Q: What surface does the binder cover on its target, a YciI family protein from Bacteroidota?

A: It covers a helical face and the neighbouring strands and loops, a mix of hydrophobic and charged side chains. Every structure and outcome here is a model's prediction, untested by experiment.

Q: The target sequence is: MKQYLLLLKGKKELDYSPEQLQKRLEEYRTWVTTIEEHYVADNRLERIGAHISQKNEITTDGPFLEAKEIIAGFIIIKATNLDEAVTISNSSPLLNYFEIYVRPMVPND

The starting antibody Fv is: VH: QVQLVESGGGLVKPGGSLRLSCAASGFTFSYYSMSWVRQAPGKGLEWVGRIRDKEDGGTTDYAAPVKGRFTFSRDDSKNTLYLQMSSLKTEDTALYYCTTDDDNFFSLSNFKHYWGQGTLVTVSS VL: DIQMTQSPSSLSASVGDRVTITCRASQSVGRWFNWYQQKPGKAPKFLIYAVKRLEGGVPSRFRGSGSGTDFTLTISSLQPEDFATYYCQQEGVTTSTFGQGTKVEIK

Computed backbone of the complex, before any changes:
Amino acid sequence: MKQYLLLLKGKKELDYSPEQLQKRLEEYRTWVTTIEEHYVADNRLERIGAHISQKNEITTDGPFLEAKEIIAGFIIIKATNLDEAVTISNSSPLLNYFEIYVRPMVPND
Amino acid sequence: QVQLVESGGGLVKPGGSLRLSCAASGFTFSYYSMSWVRQAPGKGLEWVGRIRDKEDGGTTDYAAPVKGRFTFSRDDSKNTLYLQMSSLKTEDTALYYCTTDDDNFFSLSNFKHYWGQGTLVTVSS
Amino acid sequence: DIQMTQSPSSLSASVGDRVTITCRASQSVGRWFNWYQQKPGKAPKFLIYAVKRLEGGVPSRFRGSGSGTDFTLTISSLQPEDFATYYCQQEGVTTSTFGQGTKVEIK
């Protein structure tokens, strides 16, 4: 199976209650269980970072920069083709919190 | 160097109260969900509860034997986890460890699993 | 709550033996399943996470396997430093549970 990178891009509306954030985690864990055979890895990214548009042009992302411009994390899945990877991604409860960009990964051989 | 250092253990009578602290250093404490795990003398490990990081709601879960008697809190500005115990019973006698909890959303990549050395709580009349 | 039952409760083995410890959950736990090693007077040492992934510095003679409700820790060739008590753990959505432990003793 080929690997696919799922980039989690934040939505503009990020004012979630503690209860909503816990529910997000619980739904995510349940979803990962349902796609167990496709799941490879994930990582959450910090809200603070930098954008370098050219040499010596560095912009930092503040914690309150608009959320839809922040990549919040990534997930790696395996699937037989892009259509399957999109179907798996479209089933994710994370779509209530993020937009998902599905990008096929070039194999490292 | 990563450290978790528990403190506040001691001898207390049944029905009493005690507050445990866990001082963290060497990692970004605010990104970690934290747990307390206890071990009665000569017995196995028993999970006491968790407090989630803020990105996962900062909420708490407790094991049934301690629910309603124990309260977790954290101060991310001081890198400190707290356990407030009340209505203590003799069966709460144990070595109390603080530990990082597994956050499955981001736990499978580079998550580090840290444990303290424990602080002893003895509940005896 | 999910009950975690380890088998055996204890075993005696010699250096070089293959050791197998099992852990059964009362319901499916998925990949949120860990193994710990604990020596007397020491804090538990994290050994295996996500069923089969070795924590950094853990020797390759340790292997985790299983799925659903049935999980196994295997030590392919027991070494003197492996005599310890081993615990399984599930990390559930609401609660987490340890098994009762398996003591591995020198024969």
């Amino acid at each position: 199976m080929k690997q696919y990178l799922l980039l989690l891009k934040g939505k503009k509306e990020l004012d979630y209650s503690p209860e909503q954030l816990q529910k997000r985690l619980e739904e995510y864990r349940t979803w990962v269980t349902t796609i167990e055979e496709h799941y490879v890895a994930d990582n959450r990214l910090e809200r603070i970072g930098a954008h370098i548009s050219q040499k010596n042009e560095i912009t930092t992302d503040g914690p309150f920069l608009e959320a839809k411009e922040i990549i919040a994390g990534f997930i790696i899945i395996k699937a037989t083709n892009l259509d399957e990877a999109v179907t798996i991604s479209n089933s994710s409860p994370l779509l209530n919190y993020f937009e998902i960009y599905v990008r096929p990964m070039v194999p490292n051989d | 160097q990563v450290q978790l250092v528990e403190s506040g253990g001691g001898l207390v009578k049944p029905g009493g109260s005690l507050r445990l602290s866990c001082a963290a250093s060497g990692f970004t404490f605010s990104y970690y969900s934290m747990s307390w795990v206890r071990q009665a003398p000569g017995k196995g490990l028993e999970w006491v509860g968790r407090i989630r990081d803020k990105e996962d709601g900062g909420t708490t879960d407790y094991a049934a034997p301690v629910k309603g008697r124990f309260t977790f809190s954290r101060d991310d500005s001081k890198n400190t986890l707290y356990l407030q115990m009340s209505s203590l019973k003799t069966e709460d006698t144990a070595l109390y460890y603080c530990t990082t909890d597994d956050d499955n959303f981001f736990s499978l990549s580079n998550f580090k699993h840290y444990w303290g050395q424990g602080t002893l709580v003895t509940v005896s009349s | 709550d999910i009950q975690m039952t380890q088998s055996p409760s204890s075993l005696s083995a010699s250096v070089g033996d293959r050791v197998t410890i099992t852990c059964r959950a009362s319901q499916s736990v998925g990949r949120w399943f860990n193994w710990y090693q604990q020596k007397p007077g020491k804090a538990p040492k994290f050994l295996i996470y996500a069923v089969k992934r070795l924590e950094g510095g853990v020797p390759s003679r340790f292997r985790g396997s299983g799925s659903g409700t049935d999980f196994t820790l295997t030590i392919s060739s027991l070494q003197p430093e492996d005599f310890a008590t081993y615990y399984c753990q599930q990390e559930g959505v609401t609660t987490s549970t340890f098994g009762q432990g398996t003591k591995v003793e020198i024969k």

Numbering is sequential along each chain. Where do the antibody's loops sit?

A: Heavy CDR-H3 lies between target helix residue Y28 and strand residues D42 to R44. CDR-H1 meets target E46, CDR-H2 reaches Q22 and R44, and the light chain covers R29, E36 and V40. Each mutant builds on the incumbent, the best design so far.

Q: The first mutant changes heavy F to D at position 106, and light W to Q at 32, E to Q at 91 and G to W at 92. Does that strengthen or weaken the predicted complex?

A: It weakens it. The pose shifts, heavy 106 leaves target D42 to R44 and G73 for Y28, and light 32 loses target V32. Light W92 adds packing, but replacing two aromatics with polar groups probably costs more.

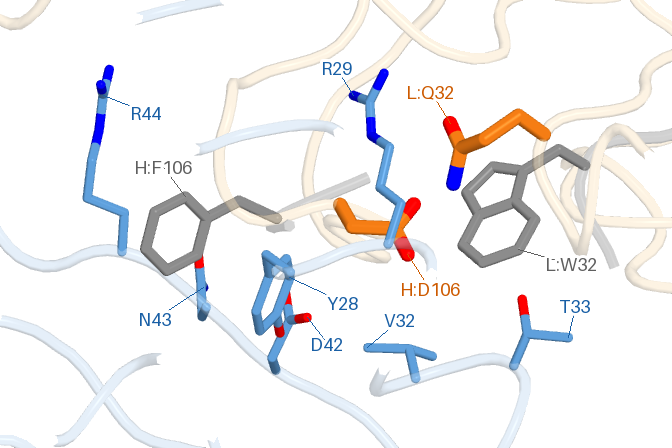
Heavy F to D at 106 and light W to Q at 32 near target Y28, R29 and R44, with old side chains gray, new ones orange and the target blue. Here and below, any dashes link polar atoms that lie close in one sampled model; the text follows the consensus of the predictions, so the two can differ.

Q: Are heavy G to L at position 57 and N to Q at 104 predicted to strengthen or weaken binding?

A: To strengthen it, and this becomes the incumbent. In CDR-H2, L57 rests on target Y16, whereas glycine only grazed P18 and L21. In CDR-H3, the previously idle 104 reaches target L25. Longer side chains plausibly fill empty space, though neither mutation is tested alone.

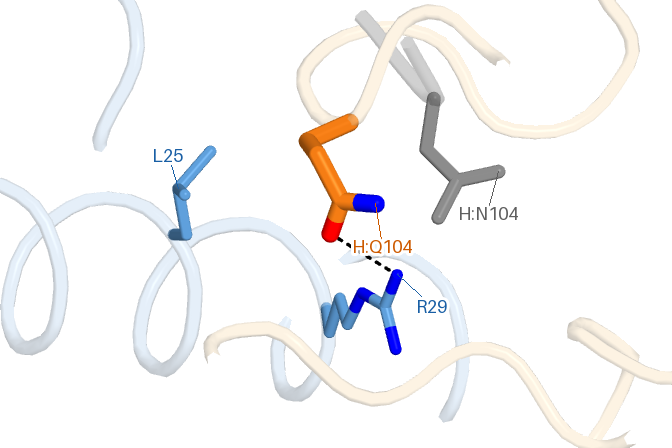
Heavy N to Q at 104 near target L25 and R29, with the old binder overlaid on the new pose.

Q: Good or bad for predicted binding: heavy Q to W at position 104, F to H at 106 and S to L at 107, with light W to E at 32?

A: Very bad. No reliable pose emerges, so contacts cannot explain it. The old residues touched target L25, L8, D42 and R29, among others, so several supports change at once.

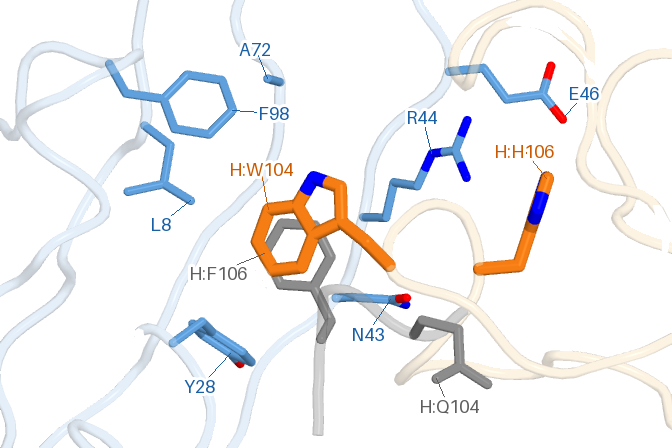
Heavy F to H at 106 and Q to W at 104, overlaid on the earlier pose near target L8, Y28 and R44.

Q: With heavy R to K at position 52, E to N at 55, F to V at 106 and L to I at 108, is the binder expected to hold on differently?

A: Yes, it loses grip, and the pose shifts. Neutral N55 gives up salt bridges to target K11 and R47, K52 leaves L21, and I108 leaves Y39. V106 may be too short, as it misses target L8 and R44.

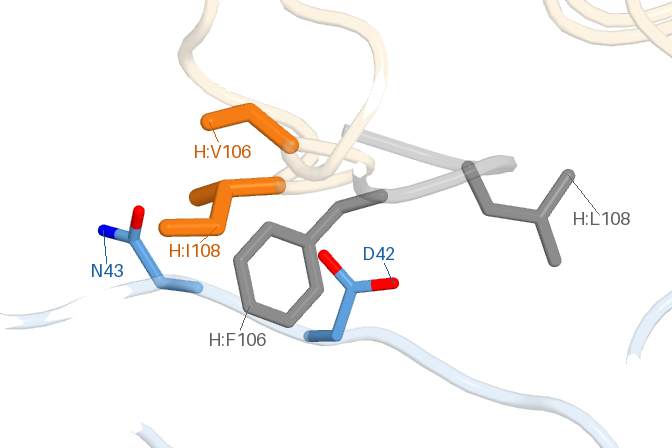
Heavy F to V at 106 and L to I at 108 near target D42 and N43, with the old binder overlaid on the new pose.

Q: Any predicted benefit from heavy L to W at position 57 and L to Y at 108?

A: None; the pair is a liability. W57 adds target S17 and P18, and Y108 adds V40, but heavy D103 loses its salt bridge to target R44 and heavy Q104 leaves L25. The larger rings may displace their neighbours.

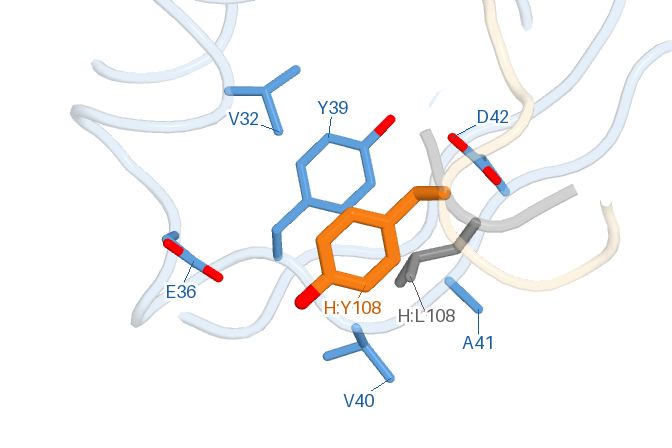
Heavy L to Y at 108 near target Y39, V40 and D42.

Q: Take heavy Y to W at position 31 and F to Y at 105, with light R to Y at 31 and T to Y at 94. Is this mutant or the incumbent predicted to bind more tightly?

A: The incumbent. Light Y94 gains a hydrogen bond to target E26, but light 31 trades its E36 salt bridge for a neutral bond. Heavy Y105 loses target Y97, and its hydroxyl may suit the greasy patch at L25 and L94 poorly.

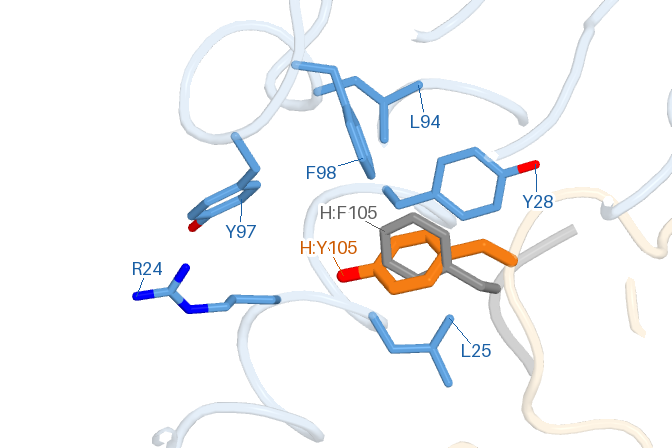
Heavy F to Y at 105 near target L25, Y28 and L94.

Q: Do heavy Y to S at position 31, L to V at 57, F to H at 105 and S to G at 107 strengthen or weaken the modelled complex?

A: They weaken it greatly. Polar H105 abandons target L25, L94 and Y97 for R24 and R44, G107 loses the D42 backbone bond, and S31 stops packing on E46. Lost hydrophobic burial is a likely contributor.

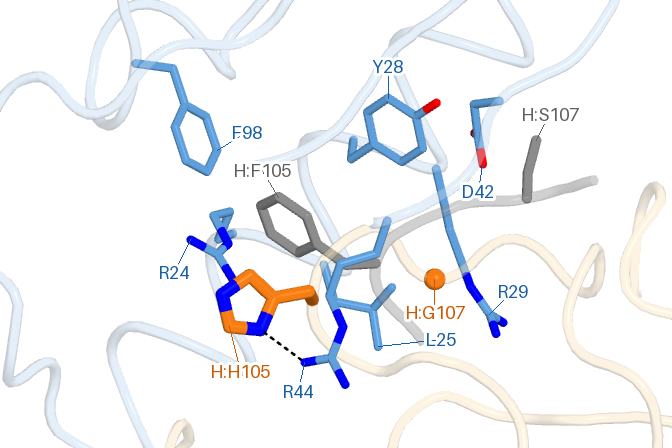
Heavy F to H at 105 and S to G at 107 near target R24, D42 and R44.

Q: Are heavy D to N at position 56, D to V at 103, F to L at 105 and F to L at 106 predicted to strengthen or weaken binding?

A: To strengthen it, and all four carry forward. In a shifted pose, L105 nestles among target R24, L25, Y28, L94 and F98, while L106 keeps L8 and D42 to R44 and adds G73. N56 and V103 make little contact, and 103 loses its salt bridge to target R44. Leucine may fit these hollows better than a flat ring.

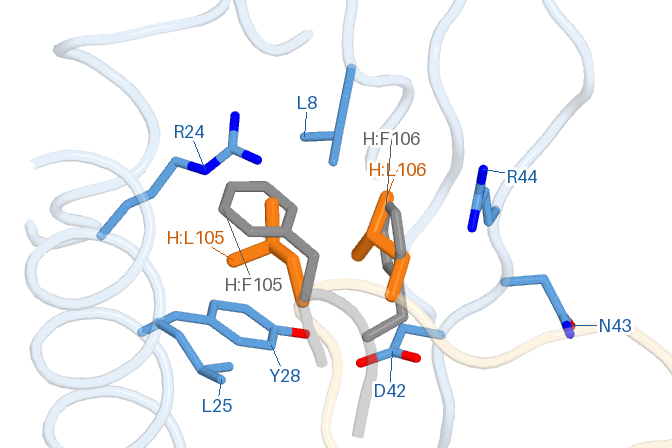
Heavy F to L at 105 and 106 near target L8, L25, Y28 and R44.

Q: Good or bad in the prediction: heavy Y to N at position 31, D to L at 53 and L to I at 108, with light R to Y at 31?

A: Bad. Heavy N31 adds a backbone bond to target R44, and I108 reaches Y28, V32 and Y39. However, heavy 53 and light 31 lose salt bridges to target R44 and E36, which may outweigh those gains.

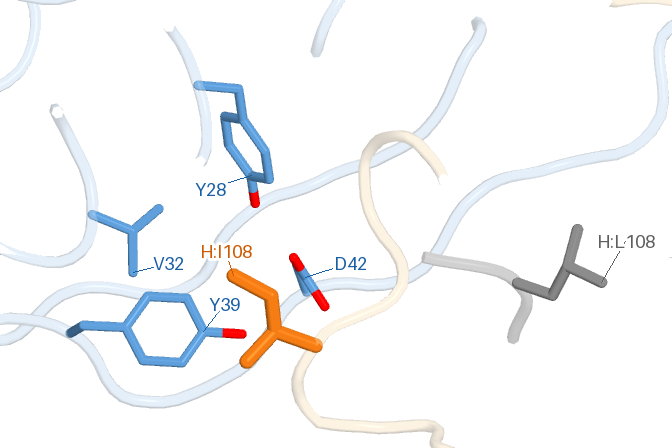
Heavy L to I at 108 near target Y28, V32 and Y39, with the old binder overlaid on the new pose.

Q: With heavy Y to L at position 31 and light G to V at 92, does the predicted hold change?

A: Yes, it loosens sharply. Heavy L31 cannot hydrogen bond through its side chain and loses target E46. Light V92 still only brushes target R29, while light V93 loses L25 and R29, perhaps because CDR-L3 needs glycine's flexibility.

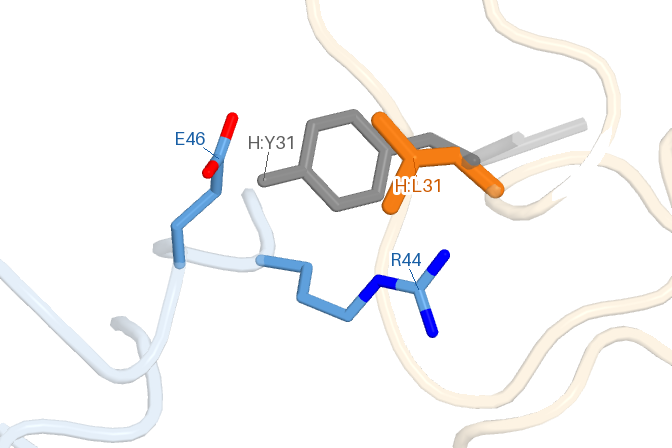
Heavy Y to L at 31 near target R44 and E46.

Q: Any expected benefit from heavy Y to N at position 31 and F to Y at 111, with light G to L at 30 and E to A at 55?

A: Yes, and this is the new incumbent. Heavy N31 keeps the hydrogen bond to target E46, which suits its amide, and adds a backbone bond to R44. Heavy D102 replaces D53 and E55 as that arginine's salt-bridge partner. The other mutations make little or no contact, but N31 also appears in a weaker mutant, so credit is uncertain.

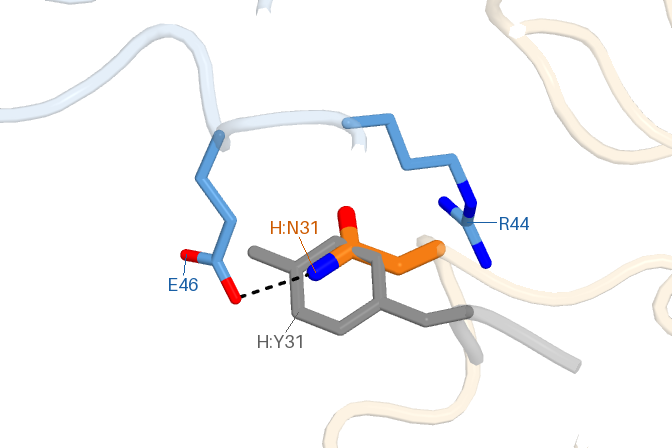
Heavy Y to N at 31 near target R44 and E46.

Q: Which is predicted to bind more tightly, the incumbent or a mutant with heavy L to Y at position 108 and light V to A at 93?

A: The incumbent. Y108 trades target Y28 and V32 for Y39, and the smaller A93 loses E26 and R29. Both changes probably leave the helix less well covered.

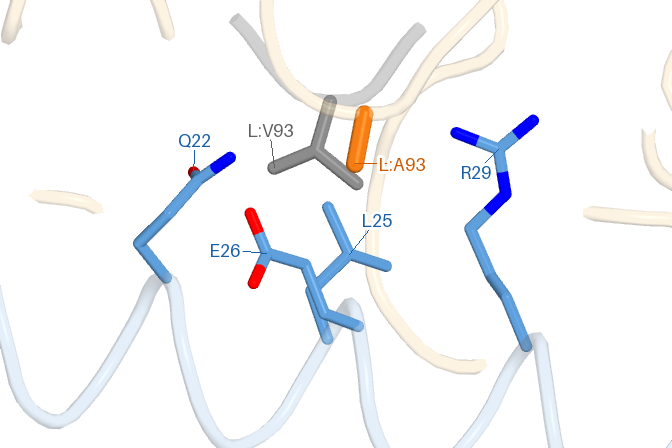
Light V to A at 93 near target Q22, L25, E26 and R29.

Q: Do heavy T to Y at position 28, L to M at 105 and S to T at 107, with light L to D at 30, strengthen or weaken the predicted complex?

A: They weaken it severely. M105 leaves the hydrophobic patch around target L25 and L94, and T107 drops the R44 hydrogen bond for others. Heavy Y28 gains target E46 and light D30 pairs with R29, apparently without compensating.

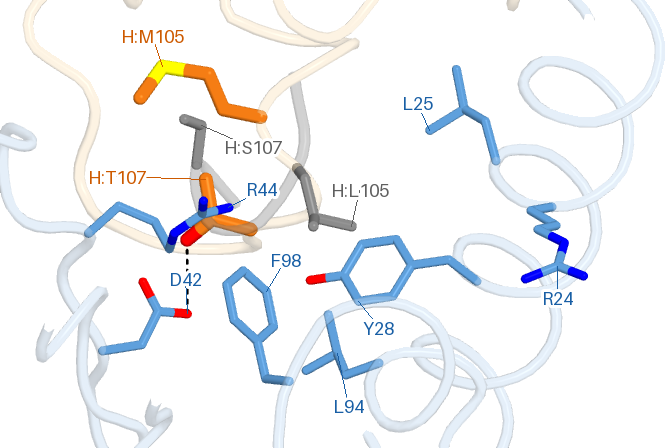
Heavy L to M at 105 and S to T at 107 near target Y28, R44 and L94.

Q: Are heavy R to T at position 52 and L to P at 106, with light R to I at 31 and T to S at 95, predicted to strengthen or weaken binding?

A: To weaken it. P106 keeps only target Y28, and the backbone pairing with R44 disappears, possibly because proline lacks an amide hydrogen. Heavy T52 loses target Q22, and light I31 cannot form the E36 salt bridge.

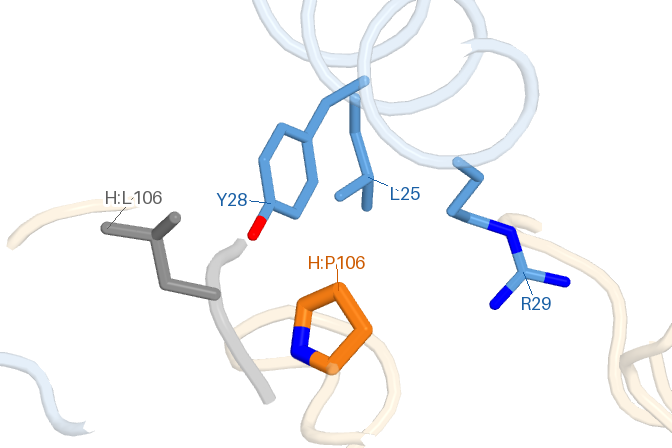
Heavy L to P at 106 near target Y28, with the old binder overlaid on the new pose.

Q: Good or bad for modelled binding: heavy Y to S at position 32, S to F at 109 and N to D at 110, with light R to Y at 53?

A: Very bad, with no trustworthy pose to inspect. Heavy S109 and light R53 had bonded to the target backbone at D42 and V40. F109 might crowd that strand, and D110 might repel target D42.

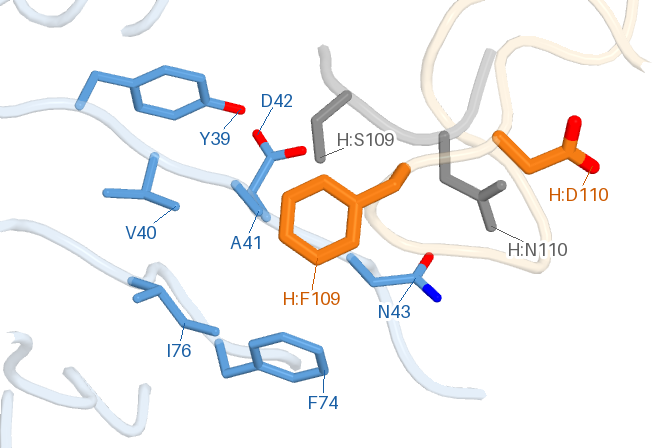
Heavy S to F at 109 and N to D at 110, overlaid on the earlier pose near target Y39 and D42.

Q: With heavy Y to S at position 32 and L to M at 106, is the hold expected to differ?

A: Yes, it weakens. M106 keeps all of leucine's contacts and adds target N43, and Y32 only skimmed R44. Heavy S109 does lose target Y39, but the contacts do not clearly explain the result.

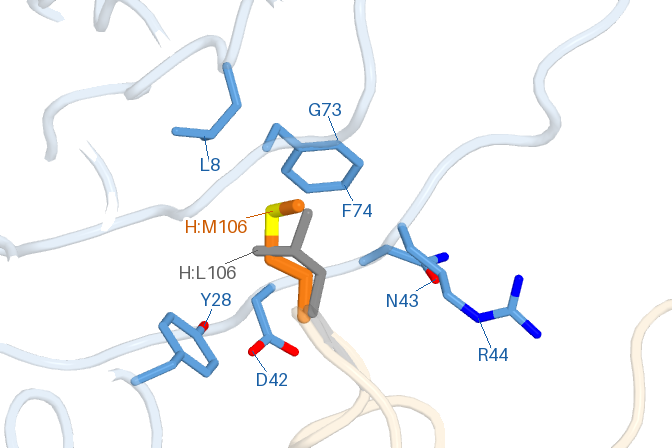
Heavy L to M at 106 near target L8, Y28 and R44.

Q: Which design is best overall?

A: The eleventh mutant, which is predicted to bind far better than the start through a confidently modelled interface. It carries heavy N31, N56, L57, V103, Q104, L105, L106 and Y111, with light L30 and A55.

Its sequence is: VH: QVQLVESGGGLVKPGGSLRLSCAASGFTFSNYSMSWVRQAPGKGLEWVGRIRDKENLGTTDYAAPVKGRFTFSRDDSKNTLYLQMSSLKTEDTALYYCTTDDVQLLSLSNYKHYWGQGTLVTVSS VL: DIQMTQSPSSLSASVGDRVTITCRASQSVLRWFNWYQQKPGKAPKFLIYAVKRLAGGVPSRFRGSGSGTDFTLTISSLQPEDFATYYCQQEGVTTSTFGQGTKVEIK

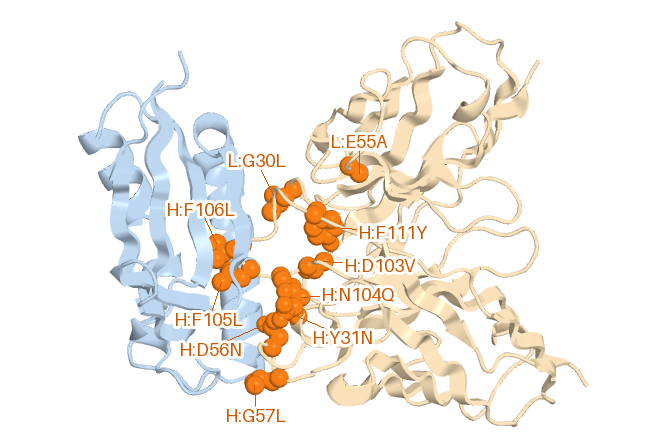
The final complex, with the target pale blue, the binder pale orange and mutated side chains as orange spheres.

Q: What does this target want from a binder?

A: The predictions favor a leucine core in heavy CDR-H3: 105 against target L25, Y28, L94 and F98, 106 against L8, G73 and I75, and 108 against Y28 and V32. Heavy L57 and light V93 extend the packing along the helix.

Around that core they favor polar partners: heavy N31 for target E46, heavy D102, Q104 and S107 for R44, heavy S109 and light R53 for the strand backbone, and light R31 for E36.

They disfavor polar residues or methionine at heavy 105 and 106, proline at 106, bulk at 108 and 109, replacing heavy S107, and losing the charge at light 31. Because mutations always come in groups, each of these preferences is an inference.